# An Antibody Fv on a Small Enzyme Domain: Reading the Interface One Substitution at a Time

Target, an AMP-binding enzyme C-terminal domain-containing protein from Endopterygota: MAASTRAVSPTELENLILEIEGIIDAAVVGVPDDLAGEVPRAYVVTKPGQNLNEEDIQKFVSSKVTHYKKLAGGVKFINSIPRNPSGKILRNELKIQHS

Starting binder, an antibody Fv with heavy chain (HC) and light chain (LC): VH: QVQLVQSGAEVKKPGSSVKVSCKASGGDIYFFRISWVRQAPGQGLEWMGWIVRLNDSTNYAQKFQGRVIITADESSNTAYMELNSLKSEDTAVYYCAKVRTLYDRENPGYPSFYIDIWGQGTMVTVSS VL: DIVLTQTPLSLPVSLGDQASISCRSSQSVLYSNGNSFLHWYLQKPGQSPKLLIYKVSNRFSGVPDRFSGSGSGTDFTLKISRVEAEDLGVYFCSQSDHDGRITFGAGTKLELK

Backbone model:
């Protein structure tokens, strides 16, 4: 659950991030937060040479016209998102490897 | 929920220029790939070029190279297509389009592209 | 450049008919695992085109399951199992190169007999 009374699903945030040109893959997980209990963190894979930073991702996510949301757990740029052979994101492995 | 709203119809004389606008809502155009596509009356669809403002990069179809200028303004969330030295055969409906890039995670250098959102179109008539 | 050849260019039907539209690419543009991808758009009378099917066979959100796409390599097909009045219009197939250039077929007009 995000810091607000209205939760935003990891899949919804992943789909938003994937609208950004040059993002190859994205995963959103909940991470612990002292005040909110759990906040969303994004892990992103960009194409080589793409000049994107955390501020860019946050700006895009916050530009949603209806509700102002952000990735309070931050954004980490990684080389690949761990998946099983069926393509399912291994979210626990992602948290452990890139905490 | 992303929407693209274009400027109104225009009537132009041969040799002049037209600049069509495309305002985005529900998303930040800075982060999108925007293409322009035209359709002459009773004809098919013709790709003109694209812009990615994030990378300050453009690409134009060879047919329009030297006549078309595609730009985007982040502050107004608006893309523009300017076509110069107009001829009667440039009479068409001009569409802006939001393009999605399909990456293969194992082969990201070989993407595919498709249009998910189209603007409503802008009729440009070139007549003497 | 890619050339997409659609057949037929005009397809008269009665409501309830099955319809089939072919698109052939002049070359195979590979995306992954040796696959090439093709997309389909529908332009209803007086409207802009709309995405119907992407990646050969994936229906875009809100597209009824009576639409199906298939094919590989250079030969692709769009089928409509039972034509409804809202399906009338011009169907375009489309491919891209890897640099974002987009090519369209000439279109197939689905119209009532």
């Amino acid at each position: 659950m995000a810091a607000s009374t209205r939760a935003v699903s990891p899949t919804e945030l992943e789909n938003l991030i994937l609208e950004i040109e040059g993002i190859i893959d994205a995963a959103v997980v909940g991470v612990p937060d002292d005040l909110a209990g759990e906040v969303p963190r994004a892990y992103v894979v960009t194409k080589p040479g793409q000049n994107l930073n955390e501020e860019d991702i946050q700006k895009f996510v916050s530009s949603k016209v209806t509700h102002y949301k952000k990735l309070a757990g931050g954004v980490k740029f990684i080389n690949s998102i761990p998946r099983n052979p069926s393509g399912k994101i291994l979210r626990n492995e992602l948290k452990i490897q890139h905490s | 929920q992303v929407q693209l709203v274009q400027s109104g119809a225009e009537v132009k004389k041969p040799g002049s220029s037209v600049k069509v606008s495309c305002k985005a809502s529900g998303g930040d155009i800075y982060f999108f790939r925007i293409s322009w596509v035209r359709q002459a009356p009773g004809q098919g669809l013709e790709w003109m070029g694209w812009i990615v403002r994030l990378n300050d990069s453009t690409n134009y179809a060879q047919k329009f190279q030297g006549r078309v200028i595609i730009t985007a303004d982040e502050s107004s969330n608006t893309a523009y297509m300017e076509l110069n030295s107009l001829k009667s055969e440039d009479t068409a409906v001009y569409y802006c389009a939001k393009v999605r890039t399909l990456y293969d995670r194992e082969n990201p250098g070989y993407p595919s592209f498709y249009i998910d959102i189209w603007g409503q179109g802008t009729m440009v008539t070139v007549s003497s | 450049d890619i050339v997409l050849t659609q057949t037929p260019l005009s397809l008269p039907v009665s409501l309830g008919d099955q319809a089939s539209i072919s698109c052939r690419s002049s070359q195979s543009v590979l995306y992954s695992n040796g696959n090439s991808f093709l997309h389909w758009y529908l332009q209803k009378p007086g409207q802009s085109p709309k995405l119907l099917i992407y990646k050969v066979s994936n229906r875009f959100s809100g597209v009824p399951d009576r639409f199906s796409g298939s094919g590989s390599g250079t030969d692709f097909t769009l089928k409509i199992s039972r034509v409804e009045a809202e399906d009338l219009g011009v169907y375009f197939c489309s491919q891209s190169d890897h640099d974002g250039r987009i090519t369209f077929g000439a279109g197939t007009k689905l119209e009532l007999k």

Everything said here about structure and binding was computed, not measured. Residues were numbered sequentially along each chain, so antibody numbers may differ from standard schemes.

The site was a compact patch of the target. Its center was a stretch from Leu18 to Asp25, with acidic Glu19 and Glu21 beside greasy Ile20, Ile23 and Ile24. On one side lay a loop from Lys47 to Leu52; on another, a helix offered Asp56, Lys59, Phe60 and Lys64. Arg83 sat near Asp25.

In the starting model, HC made all the contacts. In CDR-H1, HC Phe31 nestled among target Ile20, Leu52, Asp56, Lys59 and Phe60, and HC Arg33 paired with target Glu21. CDR-H2 faced the 47–52 loop, and CDR-H3 ran along the central stretch. Each design below was compared with the incumbent, the best design so far.

## 1. HC Lys98→Tyr

We began in CDR-H3, where HC Lys98 only grazed target Glu19. The substitution traded a flexible positive charge for a neutral aromatic ring.

Looking at Lys98→Tyr, the predicted binding verdict was unfavorable, and the incumbent stayed. The Tyr98 side chain did gain a hydrogen bond to the backbone of target Glu19. Perhaps that did not repay the loss of a positive charge beside an acidic residue.

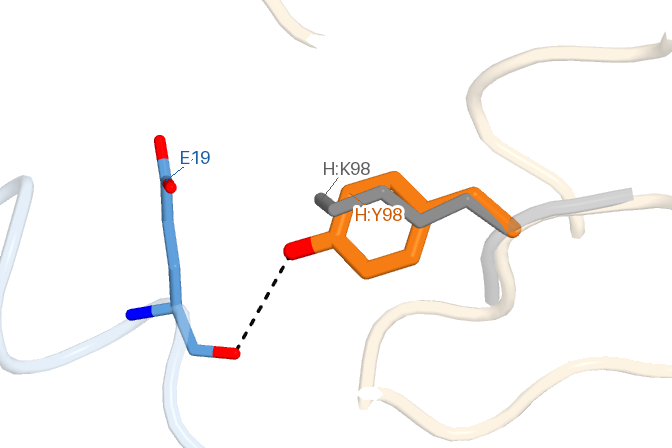
HC Lys98→Tyr near target Glu19, with the old side chain in gray, the new one in orange and the target in blue. Dashes in these pictures mark polar contacts in a single prediction; some don't hold up in repeat predictions, and the text doesn't count them.

## 2. HC Tyr103→Asp

Further along CDR-H3, HC Tyr103 lay against target Gly22, Ile23 and Ile24. Here a broad aromatic ring gave way to a short, negatively charged side chain.

Under Tyr103→Asp, the interface with the target was predicted to become much weaker, so the incumbent stayed. The model could not settle on a reliable placement, leaving no new contacts to interpret. A likely reason is that a small charged group could not replace the ring against this largely greasy surface.

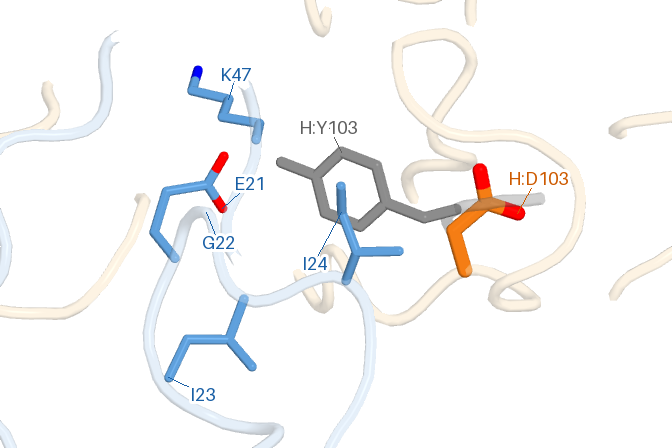
HC Tyr103→Asp laid onto the earlier design's pose, with target Glu21, Gly22, Ile23, Ile24 and Lys47.

## 3. HC Asp28→Glu

HC Asp28, in CDR-H1, sat at the rim, brushing target Lys59, Phe60 and Ser63. The substitution kept the negative charge and lengthened the side chain slightly.

Swapping in Asp28→Glu was predicted to leave the binder about as good as before, and the incumbent was kept. Glu28 still skimmed Lys59 and Ser63 but no longer reached Phe60. With the charge preserved and only loose contact before and after, little may have been at stake.

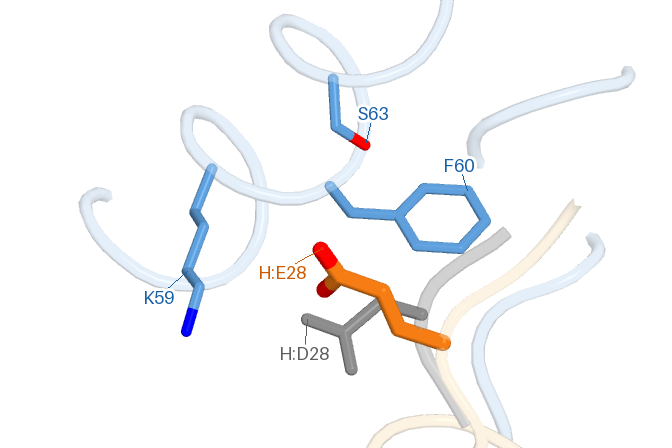
HC Asp28→Glu near target Lys59, Phe60 and Ser63.

## 4. HC Tyr103→Leu

We returned to HC Tyr103 and its contacts with target Gly22, Ile23 and Ile24. This design kept a greasy side chain but removed the ring and its hydroxyl.

Looking at Tyr103→Leu, the predicted verdict was strongly unfavorable; the incumbent stayed. The binder shifted, and Leu103 rested on target Leu18 and Ile24. HC Arg105 gained contacts with target Leu18 and the backbone of Ala26, and HC Leu54 met Asp56. But HC Phe31 lost Ile20, Leu52 and its backbone pairing with Glu21. Greasiness alone, it seems, did not replace the larger aromatic side chain.

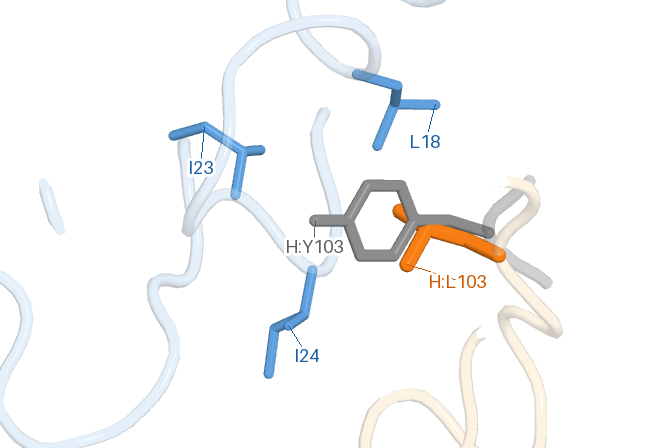
HC Tyr103→Leu with the old binder laid onto the new pose, showing target Leu18, Ile23 and Ile24.

## 5. HC Leu54→Ile/Pro111→Ala

This design carried a pair of substitutions. HC Leu54, in CDR-H2, leaned on target Leu52. HC Pro111, in CDR-H3, had no steady contact with the target. Ile moved the branch of the side chain closer to the backbone; Ala removed proline's ring.

Under Leu54→Ile/Pro111→Ala, the interface with the target was predicted to become stronger, and this design became the new incumbent. Ile54 kept Leu52, added contact with Asn51, and formed a hydrogen bond to Asn51 through its own backbone. The HC Asn55 side chain also bonded to Asn51's backbone, and HC Tyr103 to target Glu21. Ala111 still touched nothing on the target. Because the substitutions came together, the gain cannot be assigned to either.

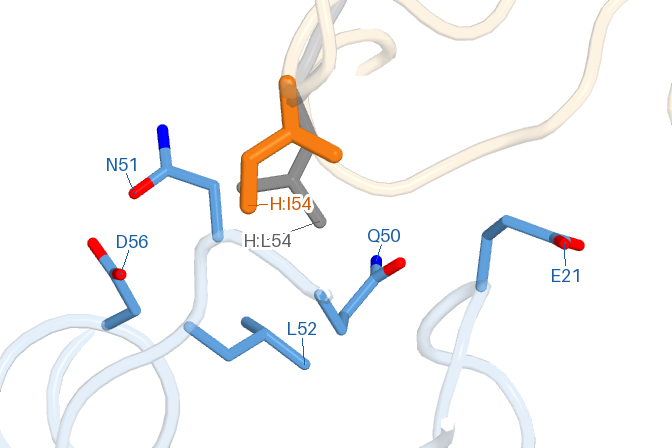
HC Leu54→Ile from the paired design, with target Glu21, Gln50, Asn51, Leu52 and Asp56.

## 6. HC Val99→Ser/Ile115→Leu

Neither HC Val99 nor HC Ile115, both in CDR-H3, held a steady target contact. One substitution made a greasy residue polar; the other exchanged similar greasy side chains.

Swapping in Val99→Ser/Ile115→Leu was predicted to leave a weaker binder of the target, and the incumbent stayed. Neither new residue reached the target. The HC Tyr103 side chain gained a hydrogen bond to the backbone of target Gly22, while HC Arg100 lost its contact with Glu19. The effect was presumably indirect, and the contacts do not show which substitution mattered.

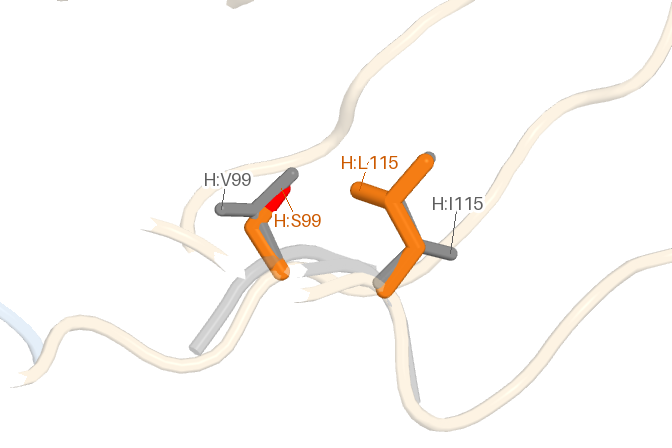
HC Val99→Ser and Ile115→Leu, with no target residue close enough to be drawn.

## 7. HC Tyr103→Gly

In the new incumbent, HC Tyr103 touched target Gly22, Ile23, Ile24 and Lys47 and hydrogen-bonded to Glu21. Glycine removed the side chain altogether.

Looking at Tyr103→Gly, the predicted binding verdict was unfavorable, and the incumbent stayed. The binder shifted, leaving Gly103 just grazing target Leu18. HC Phe31 lost Leu52, HC Phe32 lost Phe60, and HC Ile54 lost its backbone bond to Asn51, though it gained contact with Asp56. The likely cause was the loss of the ring that had filled this part of the site.

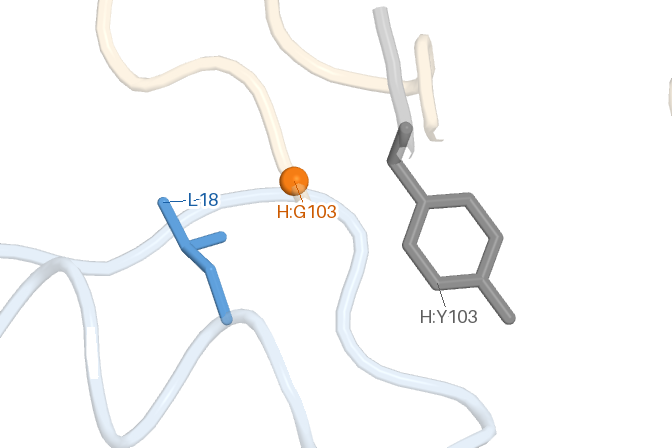
HC Tyr103→Gly with the old binder laid onto the new pose, showing target Leu18.

## 8. HC Arg105→Ile

HC Arg105, in CDR-H3, formed a salt bridge with target Asp25 but also sat close to Arg83, a like charge. Isoleucine removed both the attraction and the repulsion.

Under Arg105→Ile, the interface was predicted to become neither clearly stronger nor weaker, so the incumbent remained. Ile105 rested on target Ile24 and Asp25. Greasy contact and relief from Arg83 may have roughly offset the lost salt bridge.

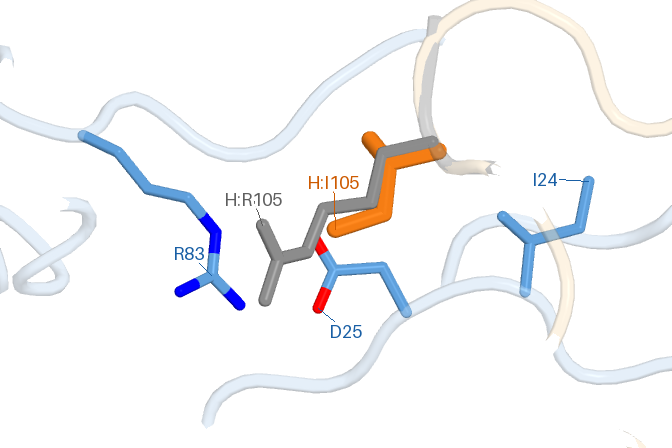
HC Arg105→Ile near target Ile24, Asp25 and Arg83.

## 9. HC Thr101→Arg

HC Thr101, a small polar residue in CDR-H3, hydrogen-bonded to target Glu21. The substitution put a long, positively charged side chain in its place, with acidic residues nearby.

Swapping in Thr101→Arg was predicted to leave a much weaker binder of the target, and the incumbent stayed. No dependable placement emerged, so there were no new contacts to read. The added bulk was probably hard to accommodate, whatever the appeal of its charge.

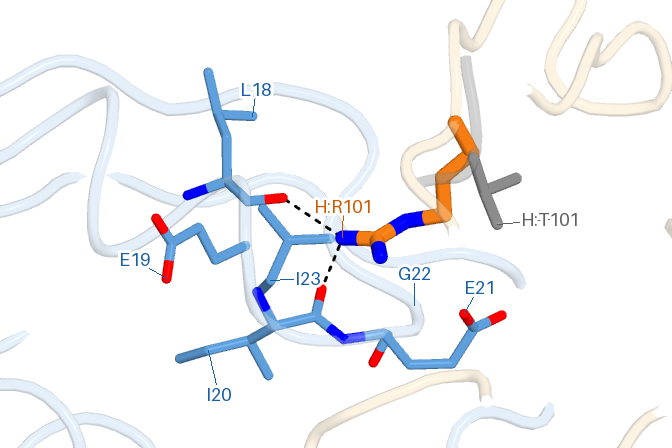
HC Thr101→Arg with target residues Leu18 through Ile23.

## 10. HC Phe32→Tyr

HC Phe32, in CDR-H1, lay against target Phe60. Tyrosine kept the ring and added a hydroxyl, with target Lys64 close by.

Looking at Phe32→Tyr, the predicted binding verdict was favorable, and this design became the incumbent. Tyr32 kept Phe60 and gained a hydrogen bond to Lys64. The HC Tyr30 side chain now bonded to the backbone of target Asn51, and HC Ile54 paired with Asn51 backbone to backbone. Ile54's side-chain contact with Asn51 and HC Asn55's bond to that residue were lost. The simplest inference is that the hydroxyl added a polar contact without costing the aromatic one.

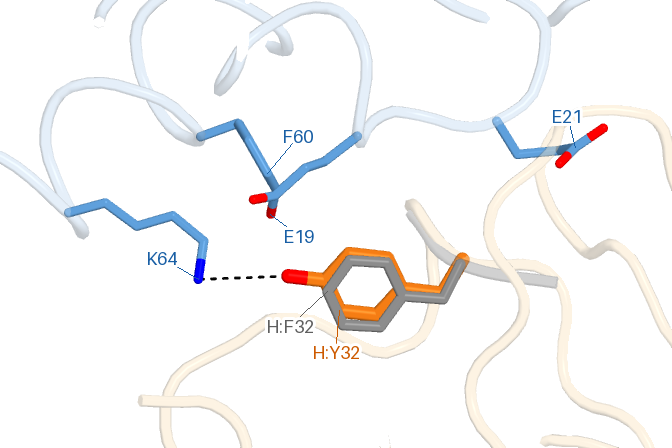
HC Phe32→Tyr near target Glu19, Glu21, Phe60 and Lys64.

## 11. HC Asn55→Tyr

In CDR-H2, HC Asn55 hydrogen-bonded to target Gln50. The substitution replaced a compact polar side chain with a large aromatic one.

Under Asn55→Tyr, the interface with the target was predicted to become weaker, and the incumbent stayed. Tyr55 lay on target Glu21 and Gln50 and bonded to Glu21's backbone. Elsewhere, HC Ile54 gained Asp56, HC Arg105 gained Ile24 and HC Pro108 gained Pro48. Against that, HC Tyr30 and Ile54 lost backbone-directed bonds to Asn51, and HC Phe31 lost Leu52. The larger side chain may have disturbed its neighbors.

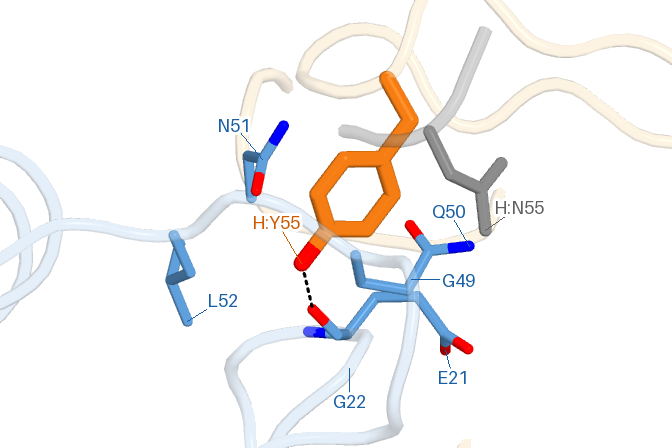
HC Asn55→Tyr near target Glu21, Gly22, Gly49, Gln50, Asn51 and Leu52.

## 12. HC Phe31→Trp/Ile54→Val

This pair joined CDR-H1 to CDR-H2. HC Phe31 touched target Ile20, Leu52, Asp56 and Phe60 and paired with Glu21 through the backbone. HC Ile54 rested on Leu52 and held Asn51 through its backbone. One side chain grew; the other shrank.

Swapping in Phe31→Trp/Ile54→Val was predicted to leave a far weaker binder, and the incumbent stayed. Trp31 kept the backbone pairing but lost Ile20. Val54 merely skimmed Glu21, Gln50 and Leu52, its bonds to Asn51 gone, and HC Tyr30 also lost Asn51. A poorer fit is plausible, but the shares of blame cannot be separated.

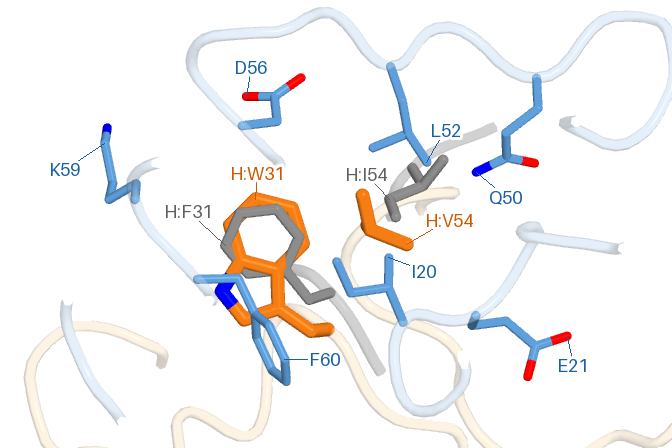
HC Phe31→Trp and Ile54→Val, with target Ile20, Glu21, Gln50, Leu52, Asp56, Lys59 and Phe60.

## 13. HC Asn55→Ser

Back at HC Asn55 and its hydrogen bond to target Gln50, this design used a smaller polar residue.

Looking at Asn55→Ser, the predicted binding verdict was neutral, and the incumbent was retained. Ser55 only skirted target Gly49 and Gln50, and HC Tyr32 lost its bond to Lys64. Those losses alone would suggest a weaker interface, so the contacts do not explain the result.

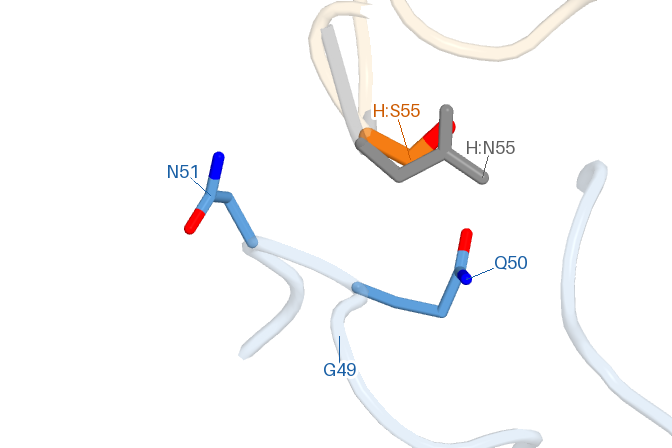
HC Asn55→Ser near target Gly49, Gln50 and Asn51.

## 14. HC Tyr103→Ala

HC Tyr103 still touched target Gly22, Ile23, Ile24 and Lys47 and bonded to Glu21. Alanine left only a small stub.

Under Tyr103→Ala, the interface with the target was predicted to become much weaker, and the incumbent stayed. Ala103 reached only Ile24. HC Ile54 and Asn55 gained contacts with Asn51, but HC Tyr30 lost that residue, HC Phe31 lost Leu52 and HC Tyr32 lost Lys64. HC Arg33 also came near like-charged Lys47. Loss of the ring's size and the hydroxyl's polar contact is the likely reason.

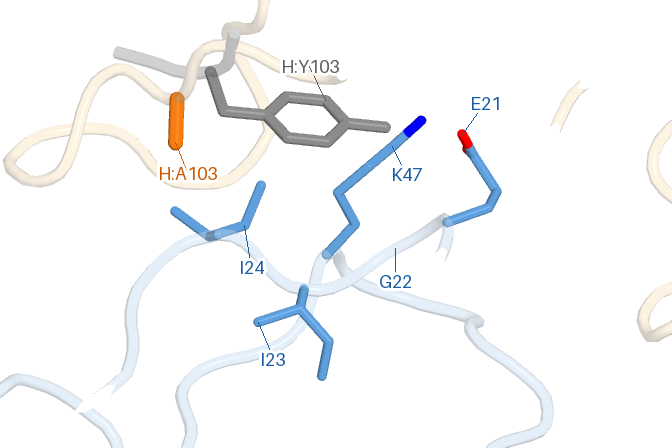
HC Tyr103→Ala near target Glu21, Gly22, Ile23, Ile24 and Lys47.

## 15. HC Arg33→Gln

HC Arg33, in CDR-H1, lay on target Glu21 and formed a salt bridge with it. Glutamine stayed polar but gave up the charge.

Swapping in Arg33→Gln was predicted to leave a weaker binder of the target, and the incumbent stayed. Gln33 still touched Glu21, without the salt bridge. HC Tyr30 and Ile54 lost bonds to Asn51, and HC Tyr32 lost Lys64. Losing the opposite charge beside Glu21 probably mattered.

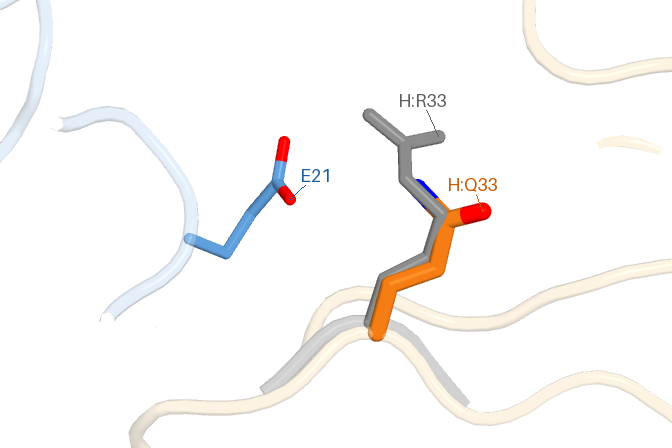
HC Arg33→Gln near target Glu21.

## 16. HC Phe31→Pro

HC Phe31 again held target Ile20, Leu52, Asp56 and Phe60, along with its backbone pairing to Glu21. Proline replaced the aromatic ring with a small, rigid one.

Looking at Phe31→Pro, the predicted binding verdict was strongly unfavorable, and the incumbent stayed. Pro31 kept Ile20, Phe60 and the backbone pairing but lost Leu52 and Asp56. HC Lys98 gained a salt bridge with Glu19, and HC Tyr103 a bond to Gly22's backbone. Meanwhile, HC Gly26 lost Lys64, and HC Tyr30 and Ile54 lost bonds to Asn51. The smaller side chain probably filled the site less well.

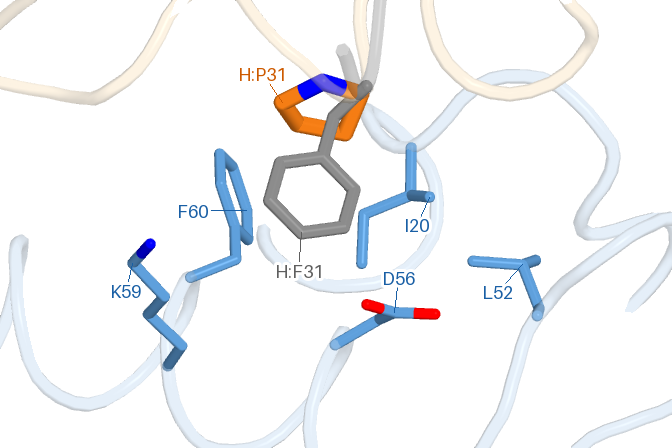
HC Phe31→Pro near target Ile20, Leu52, Asp56, Lys59 and Phe60.

## What this target wants from a binder

The best design overall was the one from the tenth trial, carrying HC Leu54→Ile, Pro111→Ala and Phe32→Tyr. It was predicted to bind far better than the starting design.

Best design, HC and LC: VH: QVQLVQSGAEVKKPGSSVKVSCKASGGDIYFYRISWVRQAPGQGLEWMGWIVRINDSTNYAQKFQGRVIITADESSNTAYMELNSLKSEDTAVYYCAKVRTLYDRENPGYASFYIDIWGQGTMVTVSS VL: DIVLTQTPLSLPVSLGDQASISCRSSQSVLYSNGNSFLHWYLQKPGQSPKLLIYKVSNRFSGVPDRFSGSGSGTDFTLKISRVEAEDLGVYFCSQSDHDGRITFGAGTKLELK

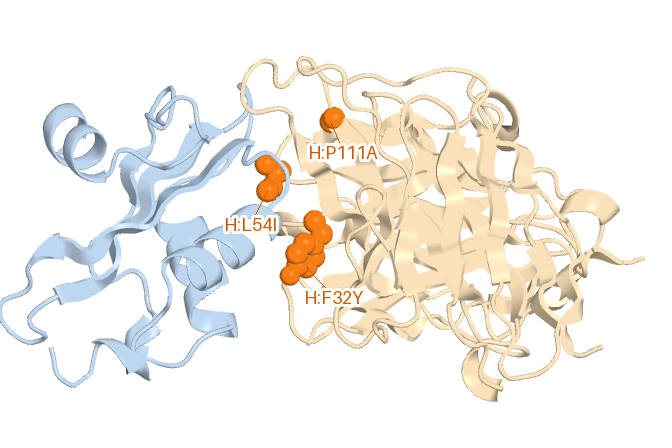
The whole final complex, with the target in pale blue, the binder in pale orange and the side chains that differ from the start as orange spheres.

The predictions favored an interface carried by HC. At position 103, they favored tyrosine, whose ring covered target Gly22 to Ile24 and whose hydroxyl could reach Glu21; acidic, greasy and very small replacements all fared worse. At 31, they favored phenylalanine among target Ile20, Leu52, Asp56 and Phe60. Proline did badly there; tryptophan was tried only alongside another substitution, so its own effect remains open.

At 32, an aromatic ring with a hydroxyl suited target Phe60 and Lys64. At 33, a positive charge suited Glu21, and at 98, lysine was preferred to tyrosine near Glu19. At 101, small, polar threonine was favored over bulky arginine.

Position 54 appeared to suit isoleucine beside Leu52 and Asn51, though every change there came with a partner. Position 55 tolerated small polar residues better than a large ring. Positions 28 and 105 were more forgiving of the single changes tried. The paired change at 99 and 115 was a reminder that residues without target contact can still matter.

For a next design, the predictions favor keeping the aromatic anchors and the positive charge facing Glu21, while avoiding bulk at 101 and 55.